# Designing an antibody Fv against a PaaI family thioesterase

The target was a PaaI family thioesterase from Pseudomonadota, possibly a single domain of the full protein.

Target sequence: MGAVHVRPEDGVVRVRMVPEVRHSNLREHMHGGALLGFMDMALFAAVRGFGVLTAGPASTIDLSAQFISGAELSEPLEARVELLRETGRMLFLRGLIVQSHGNVASFSGTVRKPPAR

The binder was an antibody Fv, numbered sequentially along each chain rather than by an antibody convention.

Starting design: VH: DVQLQESGPSLVKPSQTLSLTCSVTGDSITSNFWSWIRKFPGNRLEYMGYVFNSRSKYYNPSLKSRISITRDTSKNQYYLDLNSVTTEDTATYYCANDDLSYWGQGTLVTVSA VL: DIVLTQSPATLSVTPGNSVSLSCRASQSVGMFLHWYQQKSHESPRLLIKYASKLESGIPSRFRGRGRGTRFRLSINSVETEDFGMYFCQQDQESPNTFGGGTKLEIK

Structure prediction before any mutation:
């Protein structure tokens, strides 16, 4: 996975990654598998950026994705992740991955919080 | 393609609220983050903030609680409110999309007694 | 806040010659540095994203390079339409910030 930068803002966390050539497919776009890997990491980066996840192991319970357009290798990907709901044990999130050409993918996910302390 | 147009008063008195409208055509405002930027005399640019929805917005800390950016999806418009203005808020105000690739033409707002 | 320092403040050039404009960041912005042109009485126009990616419709005489804290915008064979202000902008960290600008003017 390429270098990742997390930019938390009010109501959204922006998670950015610079694609590397090892992520490409035969059409010189990012592999769907690599994009899914980025989505999973973006969920965890976002929950830390929102300040709702303390130390300890957390787990992805669910991740659903819609691939909208090809991800270009020539520019960063940005996942714009929103926290939809927090319960005592679960965090519900959605994200949109964008590049300058438009929407690359949408996703939603559920993260289980680690046990308190 | 996407076009943005600022509108509002060109003169505001100190201590009042500066209110501007950005009208967006060629795209739905629900599909992007929408920004305000201002340019002071002397060519200094300041990014003011953006709105996406009621839960996802950003305000430059330099403007603290004075700024509010809101939207009306039925009119495809978004708004800037800047409270308690002083002469130091005199600037040309621009609306723009999130990555600042599309800008409105700008509107000069003068704050004076 | 990340401070972007542009130099020189003013650059005088005869059309047909080439120039290079500098932008230095107070801390690394990676590749998240963008260049804008603003002519008198016009809005800023995006020229280059991500340090080096030329925007659609921008002439190939414009070229950006750099990474981290040091960036340059080059204009080969300056044309009369190129005179105006040039700004760098970073979106690596909040708030987004702009440089103070370089004025490109006719010699």
């Amino acid at each position: 996975m390429g270098a990742v930068h997390v930019r938390p803002e009010d109501g959204v966390v922006r998670v950015r990654m610079v694609p590397e050539v090892r992520h490409s497919n035969l059409r010189e776009h990012m592999h769907g598998g690599a994009l899914l890997g980025f989505m999973d990491m973006a969920l965890f980066a976002a929950v830390r950026g929102f300040g709702v996840l303390t130390a300890g192991p957390a787990s992805t319970i669910d991740l659903s994705a819609q691939f909208i357009s090809g991800a270009e290798l020539s520019e960063p990907l940005e996942a714009r992740v929103e926290l939809l709901r927090e319960t005592g044990r679960m965090l519900f999130l959605r994200g949109l991955i964008v590049q300058s050409h438009g929407n690359v993918a949408s996703f939603s996910g559920t993260v289980r919080k680690p046990p308190a302390r | 393609d996407v076009q943005l147009q600022e509108s509002g008063p060109s003169l505001v008195k100190p201590s009042q609220t500066l209110s501007l409208t950005c009208s967006v055509t060629g795209d739905s405002i629900t599909s992007n983050f929408w920004s305000w930027i201002r340019k002071f005399p002397g060519n200094r640019l300041e990014y003011m903030g953006y709105v996406f929805n009621s839960r996802s917005k950003y305000y430059n800390p330099s403007l603290k609680s004075r700024i509010s950016i809101t939207r009306d999806t039925s009119k495809n418009q978004y708004y800037l409110d800047l409270n308690s203005v002083t002469t130091e808020d005199t600037a040309t105000y621009y609306c723009a999309n999130d990555d600042l690739s599309y800008w409105g033409q700008g509107t000069l707002v003068t704050v004076s007694a | 806040d990340i401070v972007l320092t542009q130099s020189p403040a003013t650059l005088s050039v005869t059309p047909g010659n080439s120039v290079s404009l500098s932008c230095r960041a107070s801390q690394s912005v990676g590749m998240f540095l963008h260049w804008y042109q603003q002519k008198s009485h016009e809005s800023p126009r995006l020229l280059i994203k991500y340090a080096s990616k030329l925007e659609s419709g921008i002439p190939s005489r414009f070229r950006g390079r750099g990474r981290g804290t040091r960036f340059r915008l080059s204009i080969n064979s300056v044309e009369t339409e190129d005179f105006g202000m040039y700004f760098c902008q970073q979106d690596q960290e909040s708030p987004n910030t702009f440089g103070g600008g370089t004025k490109l003017e006719i010699k």

All structures here were modelled, and every verdict on binding is a prediction drawn from them, not a measurement.

The site was a highly charged stretch of strands and loops. Target Arg7, Arg14, Arg16 and Arg80 supplied positive charge, while Glu9, Glu75, Glu78 and Glu82 supplied negative charge. Val12 and Pro76 offered small nonpolar surfaces. The heavy chain lay mainly over Glu9 to Arg14 and Arg80 to Leu83, and the light chain over His5, Arg7, Arg16 and Ser74 to Pro76.

## Heavy-chain S31N

Heavy-chain Ser31, in CDR-H1, made no consistent contact with the target. Swapping it for the larger asparagine yielded a much looser predicted binder than the starting design. The variant could not be placed reliably on the target, and the contacts did not explain why. Ser31 was kept.

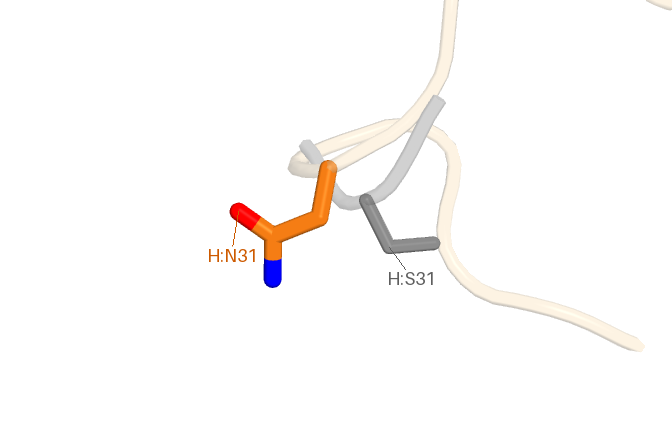
Heavy-chain S31N, with the old side chain gray and the new one orange; target residues, blue in these close-ups, are too distant to appear here. The close-ups each come from a single predicted structure, whose polar contacts are dashed; the discussion ignores those that don't recur across predictions.

## Light-chain E93T

Light-chain Glu93, in CDR-L3, only grazed target Arg7 and Arg16. With threonine there, engagement with the target was predicted to be roughly preserved. Thr93 still brushed Arg7, and light-chain Phe32 picked up contact with target His5. The glutamate had formed no salt bridge with either arginine, which may be why its charge was dispensable. The swap was not carried forward.

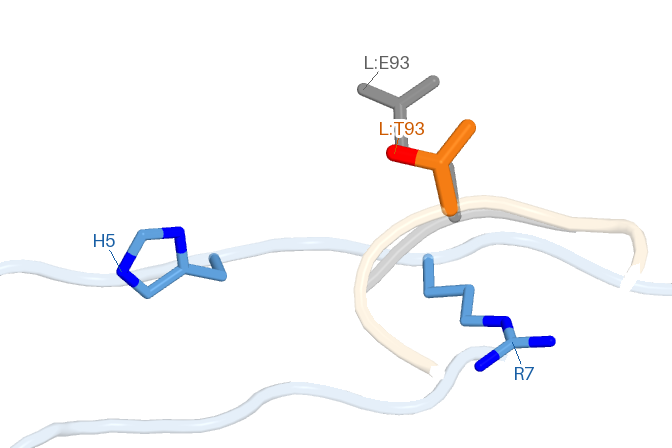
Light-chain E93T with target His5 and Arg7.

## Light-chain D91Y

Light-chain Asp91, also in CDR-L3, formed a salt bridge with target Arg16 and hydrogen-bonded through its backbone to Arg7 and Arg16. Predicted binding after the swap to tyrosine was sharply reduced. No dependable model of the complex emerged. A bulky neutral ring cannot replace a carboxylate's charge, so the lost pairing with Arg16 was a plausible cause, perhaps compounded by crowding. Asp91 stayed.

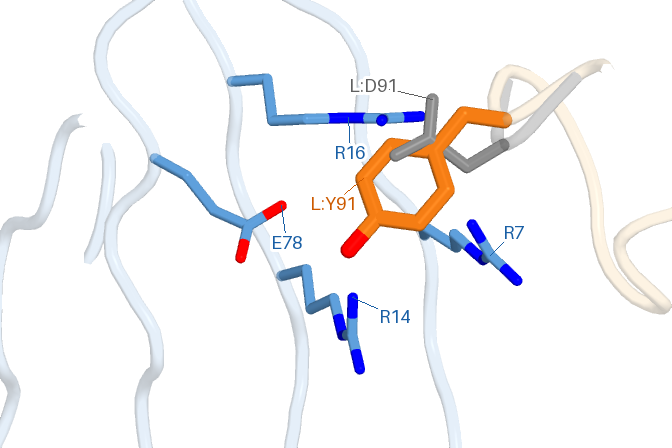
Light-chain D91Y overlaid on the earlier pose, with target Arg7, Arg14, Arg16 and Glu78.

## Heavy-chain N53K

Heavy-chain Asn53, in CDR-H2, hydrogen-bonded to target Glu82. All told, the lysine variant was predicted to bind about as well as the starting design. Lys53 lay against Glu82 and formed a salt bridge with it, but also brought its positive charge near target Arg94. Meanwhile, heavy-chain Arg55 lost its hydrogen bond to the backbone of target Leu83. The gain and the costs may have cancelled, and Asn53 was retained.

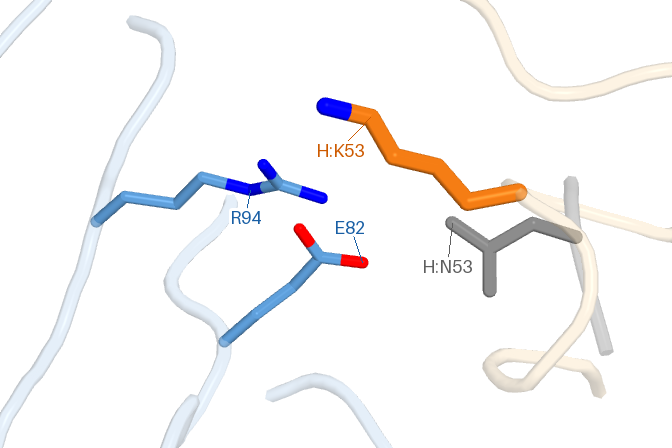
Heavy-chain N53K with target Glu82 and Arg94.

## Light-chain P95L

Light-chain Pro95, in CDR-L3, had only a glancing contact with target Arg7. Replacing it with leucine pushed predicted binding steeply downward, and the binder's position on the target became uncertain. So small a contact hardly accounted for this. Proline restricts the backbone, and here it probably shaped the loop that presented Asp91, Gln92 and Ser94 to the target. Pro95 was kept.

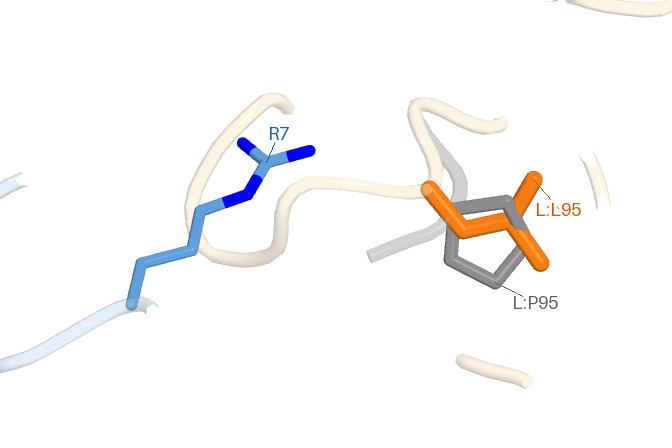
Light-chain P95L overlaid on the earlier pose, with target Arg7.

## Light-chain F32Y/E93S/N96R

Light-chain Phe32, in CDR-L1, rested against target Arg16 and Pro76. In CDR-L3, Glu93 grazed Arg7 and Arg16, and Asn96 hydrogen-bonded to Arg7. With tyrosine, serine and arginine in those respective places, the target was predicted to be engaged better than by the starting design.

Tyr32 kept the ring's contacts and also reached target His5, while Ser93 only brushed Arg7. Arg96 gave up the hydrogen bond and sat near the like charges of target Arg7 and Arg14. Heavy-chain Lys57 lost its backbone hydrogen bond to target Asp10, and light-chain Met31 lost contact with target Val18.

The wider reach of Tyr32 might have helped, but the contacts did not clearly explain the gain, and no swap could be credited alone. All three were carried forward in what became the best design so far.

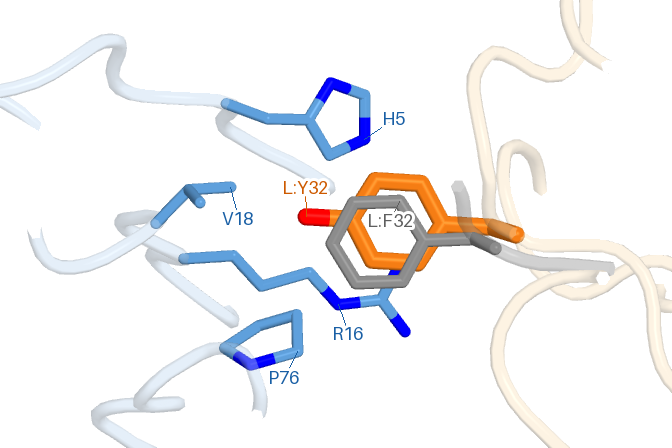
Light-chain F32Y with target His5, Arg16, Val18 and Pro76.

## Heavy-chain N53T/Y59I and light-chain Y50V

In CDR-H2, heavy-chain Asn53 hydrogen-bonded to target Glu82, and Tyr59 lightly touched Asp10. Light-chain Tyr50, in CDR-L2, lay against target Glu75 and Pro76. Threonine, isoleucine and valine at these positions yielded a far looser predicted binder than the best design so far, with no trustworthy placement on the target. Valine would cover less of Pro76 than an aromatic ring, and threonine might not reach Glu82, but the effects could not be separated. None of the swaps was kept.

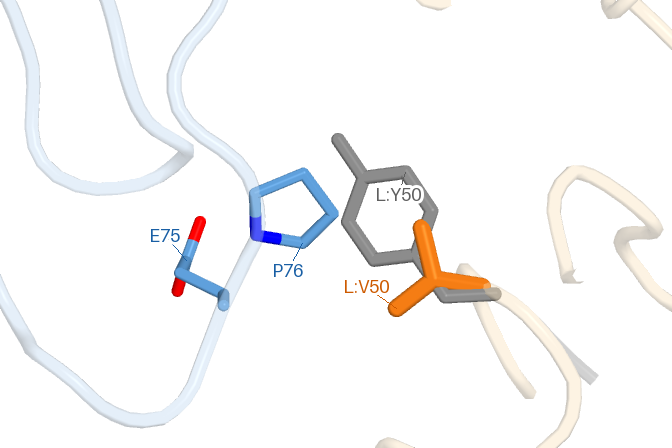
Light-chain Y50V with target Glu75 and Pro76.

## Heavy-chain D98P and light-chain Y50M/K53R

Heavy-chain Asp98, in CDR-H3, formed salt bridges with target Arg14 and Arg80, despite the nearby like charge of Glu78. Light-chain Tyr50 covered target Glu75 and Pro76, and light-chain Lys53 paired with Glu75. When the binder took on proline, methionine and arginine respectively, its predicted engagement was severely impaired. The complex could not be modelled with confidence. Proline removed the charge facing the target's arginines and could have bent CDR-H3, though the light-chain swaps may also have contributed. All three were dropped.

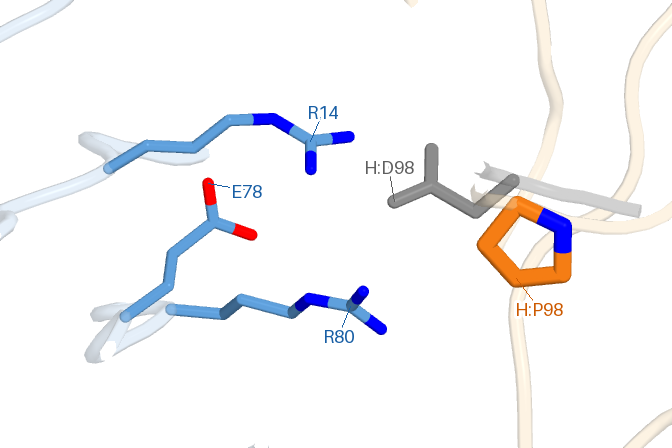
Heavy-chain D98P overlaid on the earlier pose, with target Arg14, Glu78 and Arg80.

## Heavy-chain R55E

In the best design so far, heavy-chain Arg55 of CDR-H2 hydrogen-bonded to the backbone of target Leu84. Predicted binding after the swap to glutamate was greatly reduced. Glu55 merely skimmed target Gly11, and light-chain Lys49 lost a hydrogen bond to target Ser100. Glutamate is shorter than arginine and cannot donate a hydrogen bond to a backbone carbonyl. Its charge was probably also unwelcome in the neighborhood of target Glu82. Arg55 stayed.

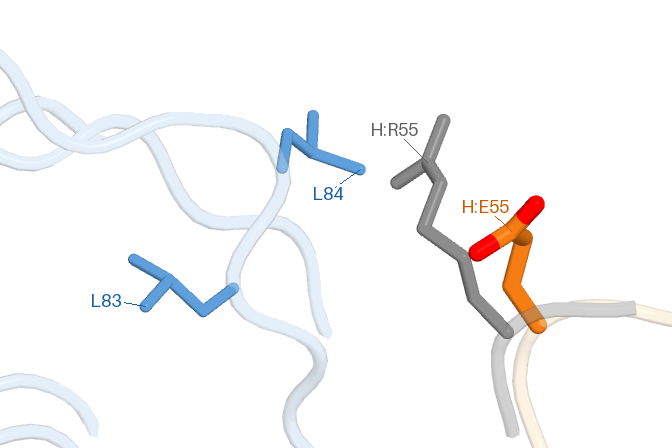
Heavy-chain R55E with target Leu83 and Leu84.

## Heavy-chain K57R/Y59T and light-chain D91T

Heavy-chain Lys57 brushed target Asp10 and Gly11, and heavy-chain Tyr59 brushed Asp10. Light-chain Asp91 held its salt bridge with target Arg16 and its backbone bonds to Arg7 and Arg16. All told, the variant with arginine at 57 and threonine at 59 and 91 was predicted to bind far more weakly. Its position on the target was unresolved. Like tyrosine earlier, threonine removed the charge at 91, this time without much bulk. That was consistent with a need for the carboxylate, although the heavy-chain swaps prevented a clean test. The set was discarded.

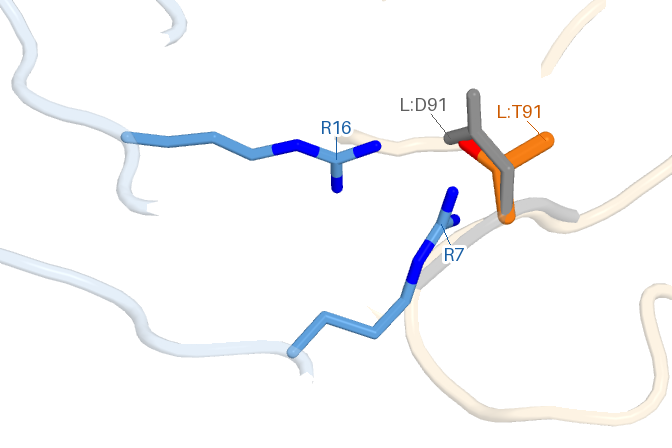
Light-chain D91T overlaid on the earlier pose, with target Arg7 and Arg16.

## Heavy-chain S101T

Heavy-chain Ser101, in CDR-H3, had no lasting contact with the target. Changing it to threonine left predicted binding essentially where it was. Thr101 also stayed clear of the target, so the extra methyl group presumably had little to act on. Ser101 was retained.

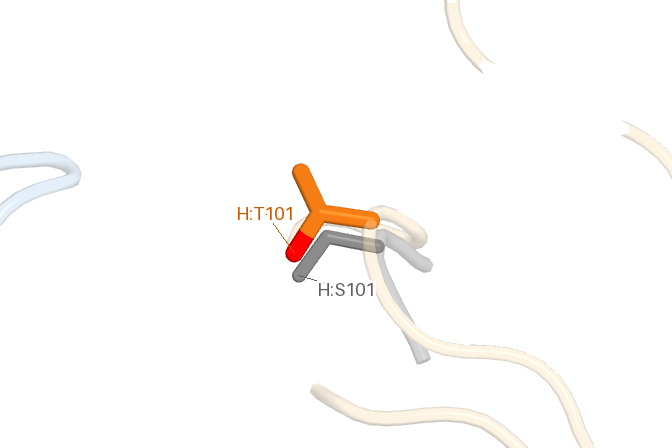
Heavy-chain S101T, with no target residue near enough to be drawn.

## Heavy-chain S56T

Heavy-chain Ser56, in CDR-H2, sat against target Gly11 and hydrogen-bonded to its backbone and to Glu82. With threonine in place, the target was predicted to be engaged about as well as by the best design so far. Thr56 kept the Gly11 interactions and added contact with Val12, but neither it nor heavy-chain Asn53 now bonded to Glu82. The added nonpolar contact may have offset those losses, or the bonds may have been worth little. The swap was not adopted.

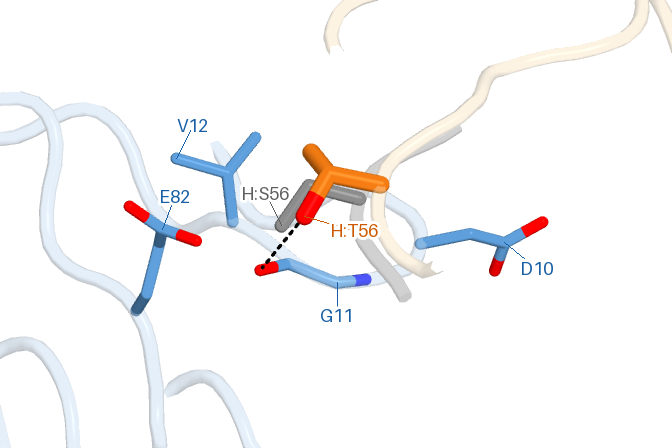
Heavy-chain S56T with target Asp10, Gly11, Val12 and Glu82.

## Heavy-chain Y50H

Heavy-chain Tyr50, in CDR-H2, both lay against target Glu9 and hydrogen-bonded to it. Histidine at this position yielded a much looser predicted binder, for which no credible bound arrangement was found. Histidine can also form hydrogen bonds, but its smaller ring probably could not reproduce the reach of the tyrosine hydroxyl or cover Glu9 as well. Tyr50 was kept.

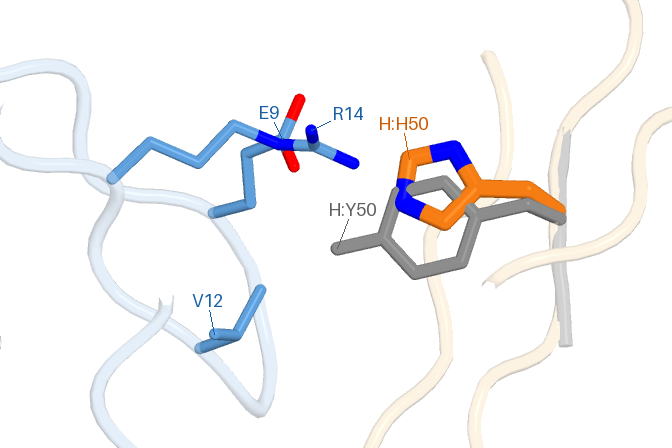
Heavy-chain Y50H overlaid on the earlier pose, with target Glu9, Val12 and Arg14.

## Heavy-chain R55Y and light-chain Y50M/S93Q

Heavy-chain Arg55 bonded to the backbone of target Leu84, light-chain Tyr50 rested on target Glu75 and Pro76, and light-chain Ser93 grazed target Arg7. Once the binder took on tyrosine, methionine and glutamine respectively, its engagement was predicted to be badly impaired. The model gave no reliable contacts to inspect. Losing Arg55 was a plausible cause, given the result with glutamate. Every design lacking light-chain Tyr50 also fared poorly, but that residue was never changed alone. These swaps were left behind.

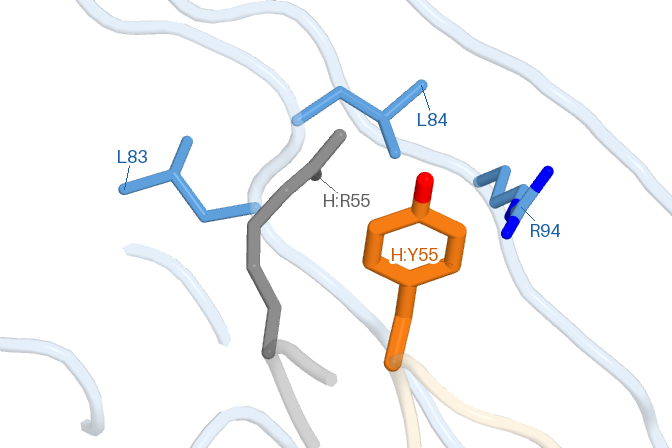
Heavy-chain R55Y with target Leu83, Leu84 and Arg94.

## Heavy-chain S56A

Heavy-chain Ser56 touched target Gly11 and hydrogen-bonded to its backbone and to Glu82. Predicted binding after the swap to alanine was improved. Ala56 made neither bond and instead nestled against Glu82. In this model, heavy-chain Arg55 formed a salt bridge with Glu82, while also coming near the like charge of target Arg94.

Serine and threonine had performed alike, and both carry a hydroxyl. That group may have cost more to strip of water than its bonds repaid, or its removal may have let the loop settle better around Glu82. The swap was carried forward.

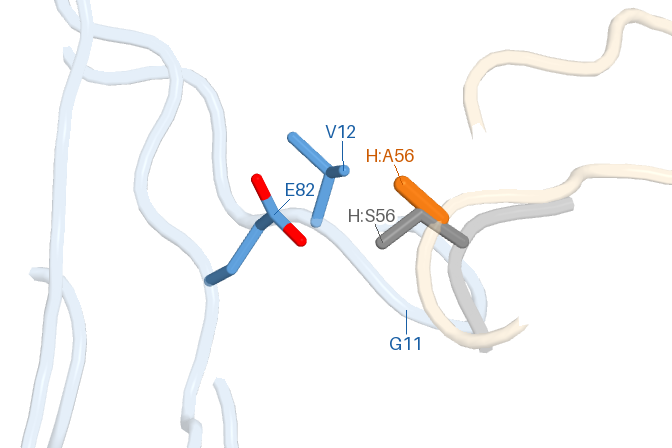
Heavy-chain S56A with target Gly11, Val12 and Glu82.

## Heavy-chain Y58Q

Heavy-chain Tyr58, in CDR-H2, lay against target Glu9. Exchanging it for glutamine drove predicted binding far below that of the best design so far, and left the binding mode in doubt. A flexible amide probably could not replace the broad, rigid surface that the ring offered Glu9. Tyr58 stayed.

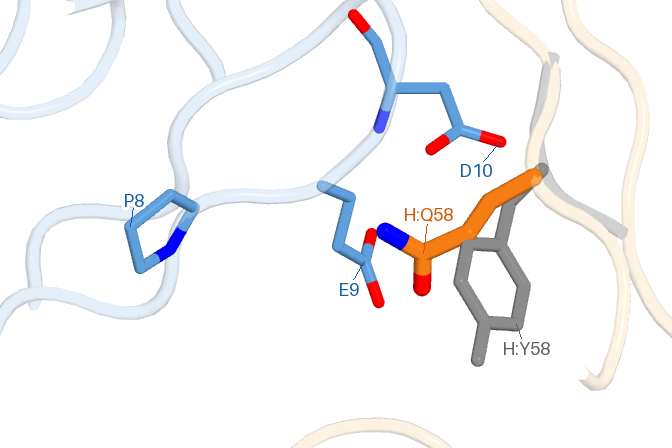
Heavy-chain Y58Q overlaid on the earlier pose, with target Pro8, Glu9 and Asp10.

## The resulting design

The best design overall combined light-chain F32Y/E93S/N96R with heavy-chain S56A. It was predicted to bind far better than the starting design, though its modelled interface was only moderately certain.

Final design: VH: DVQLQESGPSLVKPSQTLSLTCSVTGDSITSNFWSWIRKFPGNRLEYMGYVFNSRAKYYNPSLKSRISITRDTSKNQYYLDLNSVTTEDTATYYCANDDLSYWGQGTLVTVSA VL: DIVLTQSPATLSVTPGNSVSLSCRASQSVGMYLHWYQQKSHESPRLLIKYASKLESGIPSRFRGRGRGTRFRLSINSVETEDFGMYFCQQDQSSPRTFGGGTKLEIK

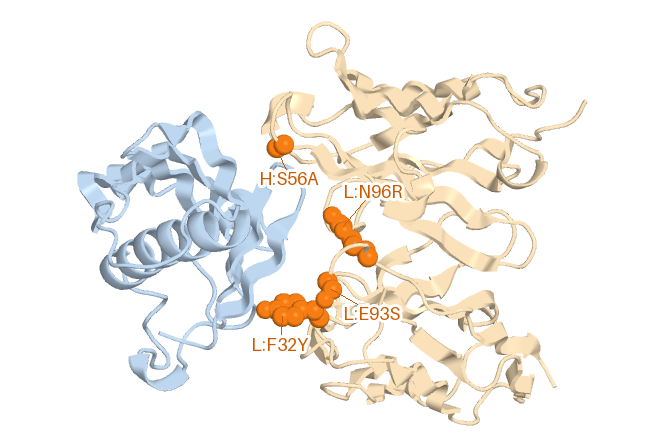
The whole final complex, with the target pale blue, the binder pale orange and the side chains that differ from the start as orange spheres.

## What the target wants from a binder

The predictions favored acidic side chains facing the target's arginines: light-chain Asp91 for Arg16 and, on less direct evidence, heavy-chain Asp98 for Arg14 and Arg80. At target Glu9 they favored tyrosines at heavy-chain 50 and 58, where histidine and glutamine respectively were poor substitutes.

Around target Glu82, they favored a long, positive side chain at heavy-chain 55 and a small nonpolar one at 56. Heavy-chain 53 accepted asparagine or lysine, with no net benefit from the added charge.

The best model also had aromatic rings on the nonpolar patches, with heavy-chain Phe33 against target Val12 and Arg80, and light-chain Tyr32 and Tyr50 against Pro76. Their individual contributions were not isolated, nor was that of light-chain Arg96, which sat among like charges.

Heavy-chain 101 and light-chain 93 tolerated threonine. The predictions argued against removing the charge at light-chain 91, reversing it at heavy-chain 55, or shrinking the rings at Glu9. They also favored keeping light-chain Pro95 and heavy-chain Ser31, a reminder that a residue with little or no target contact is not necessarily free to change.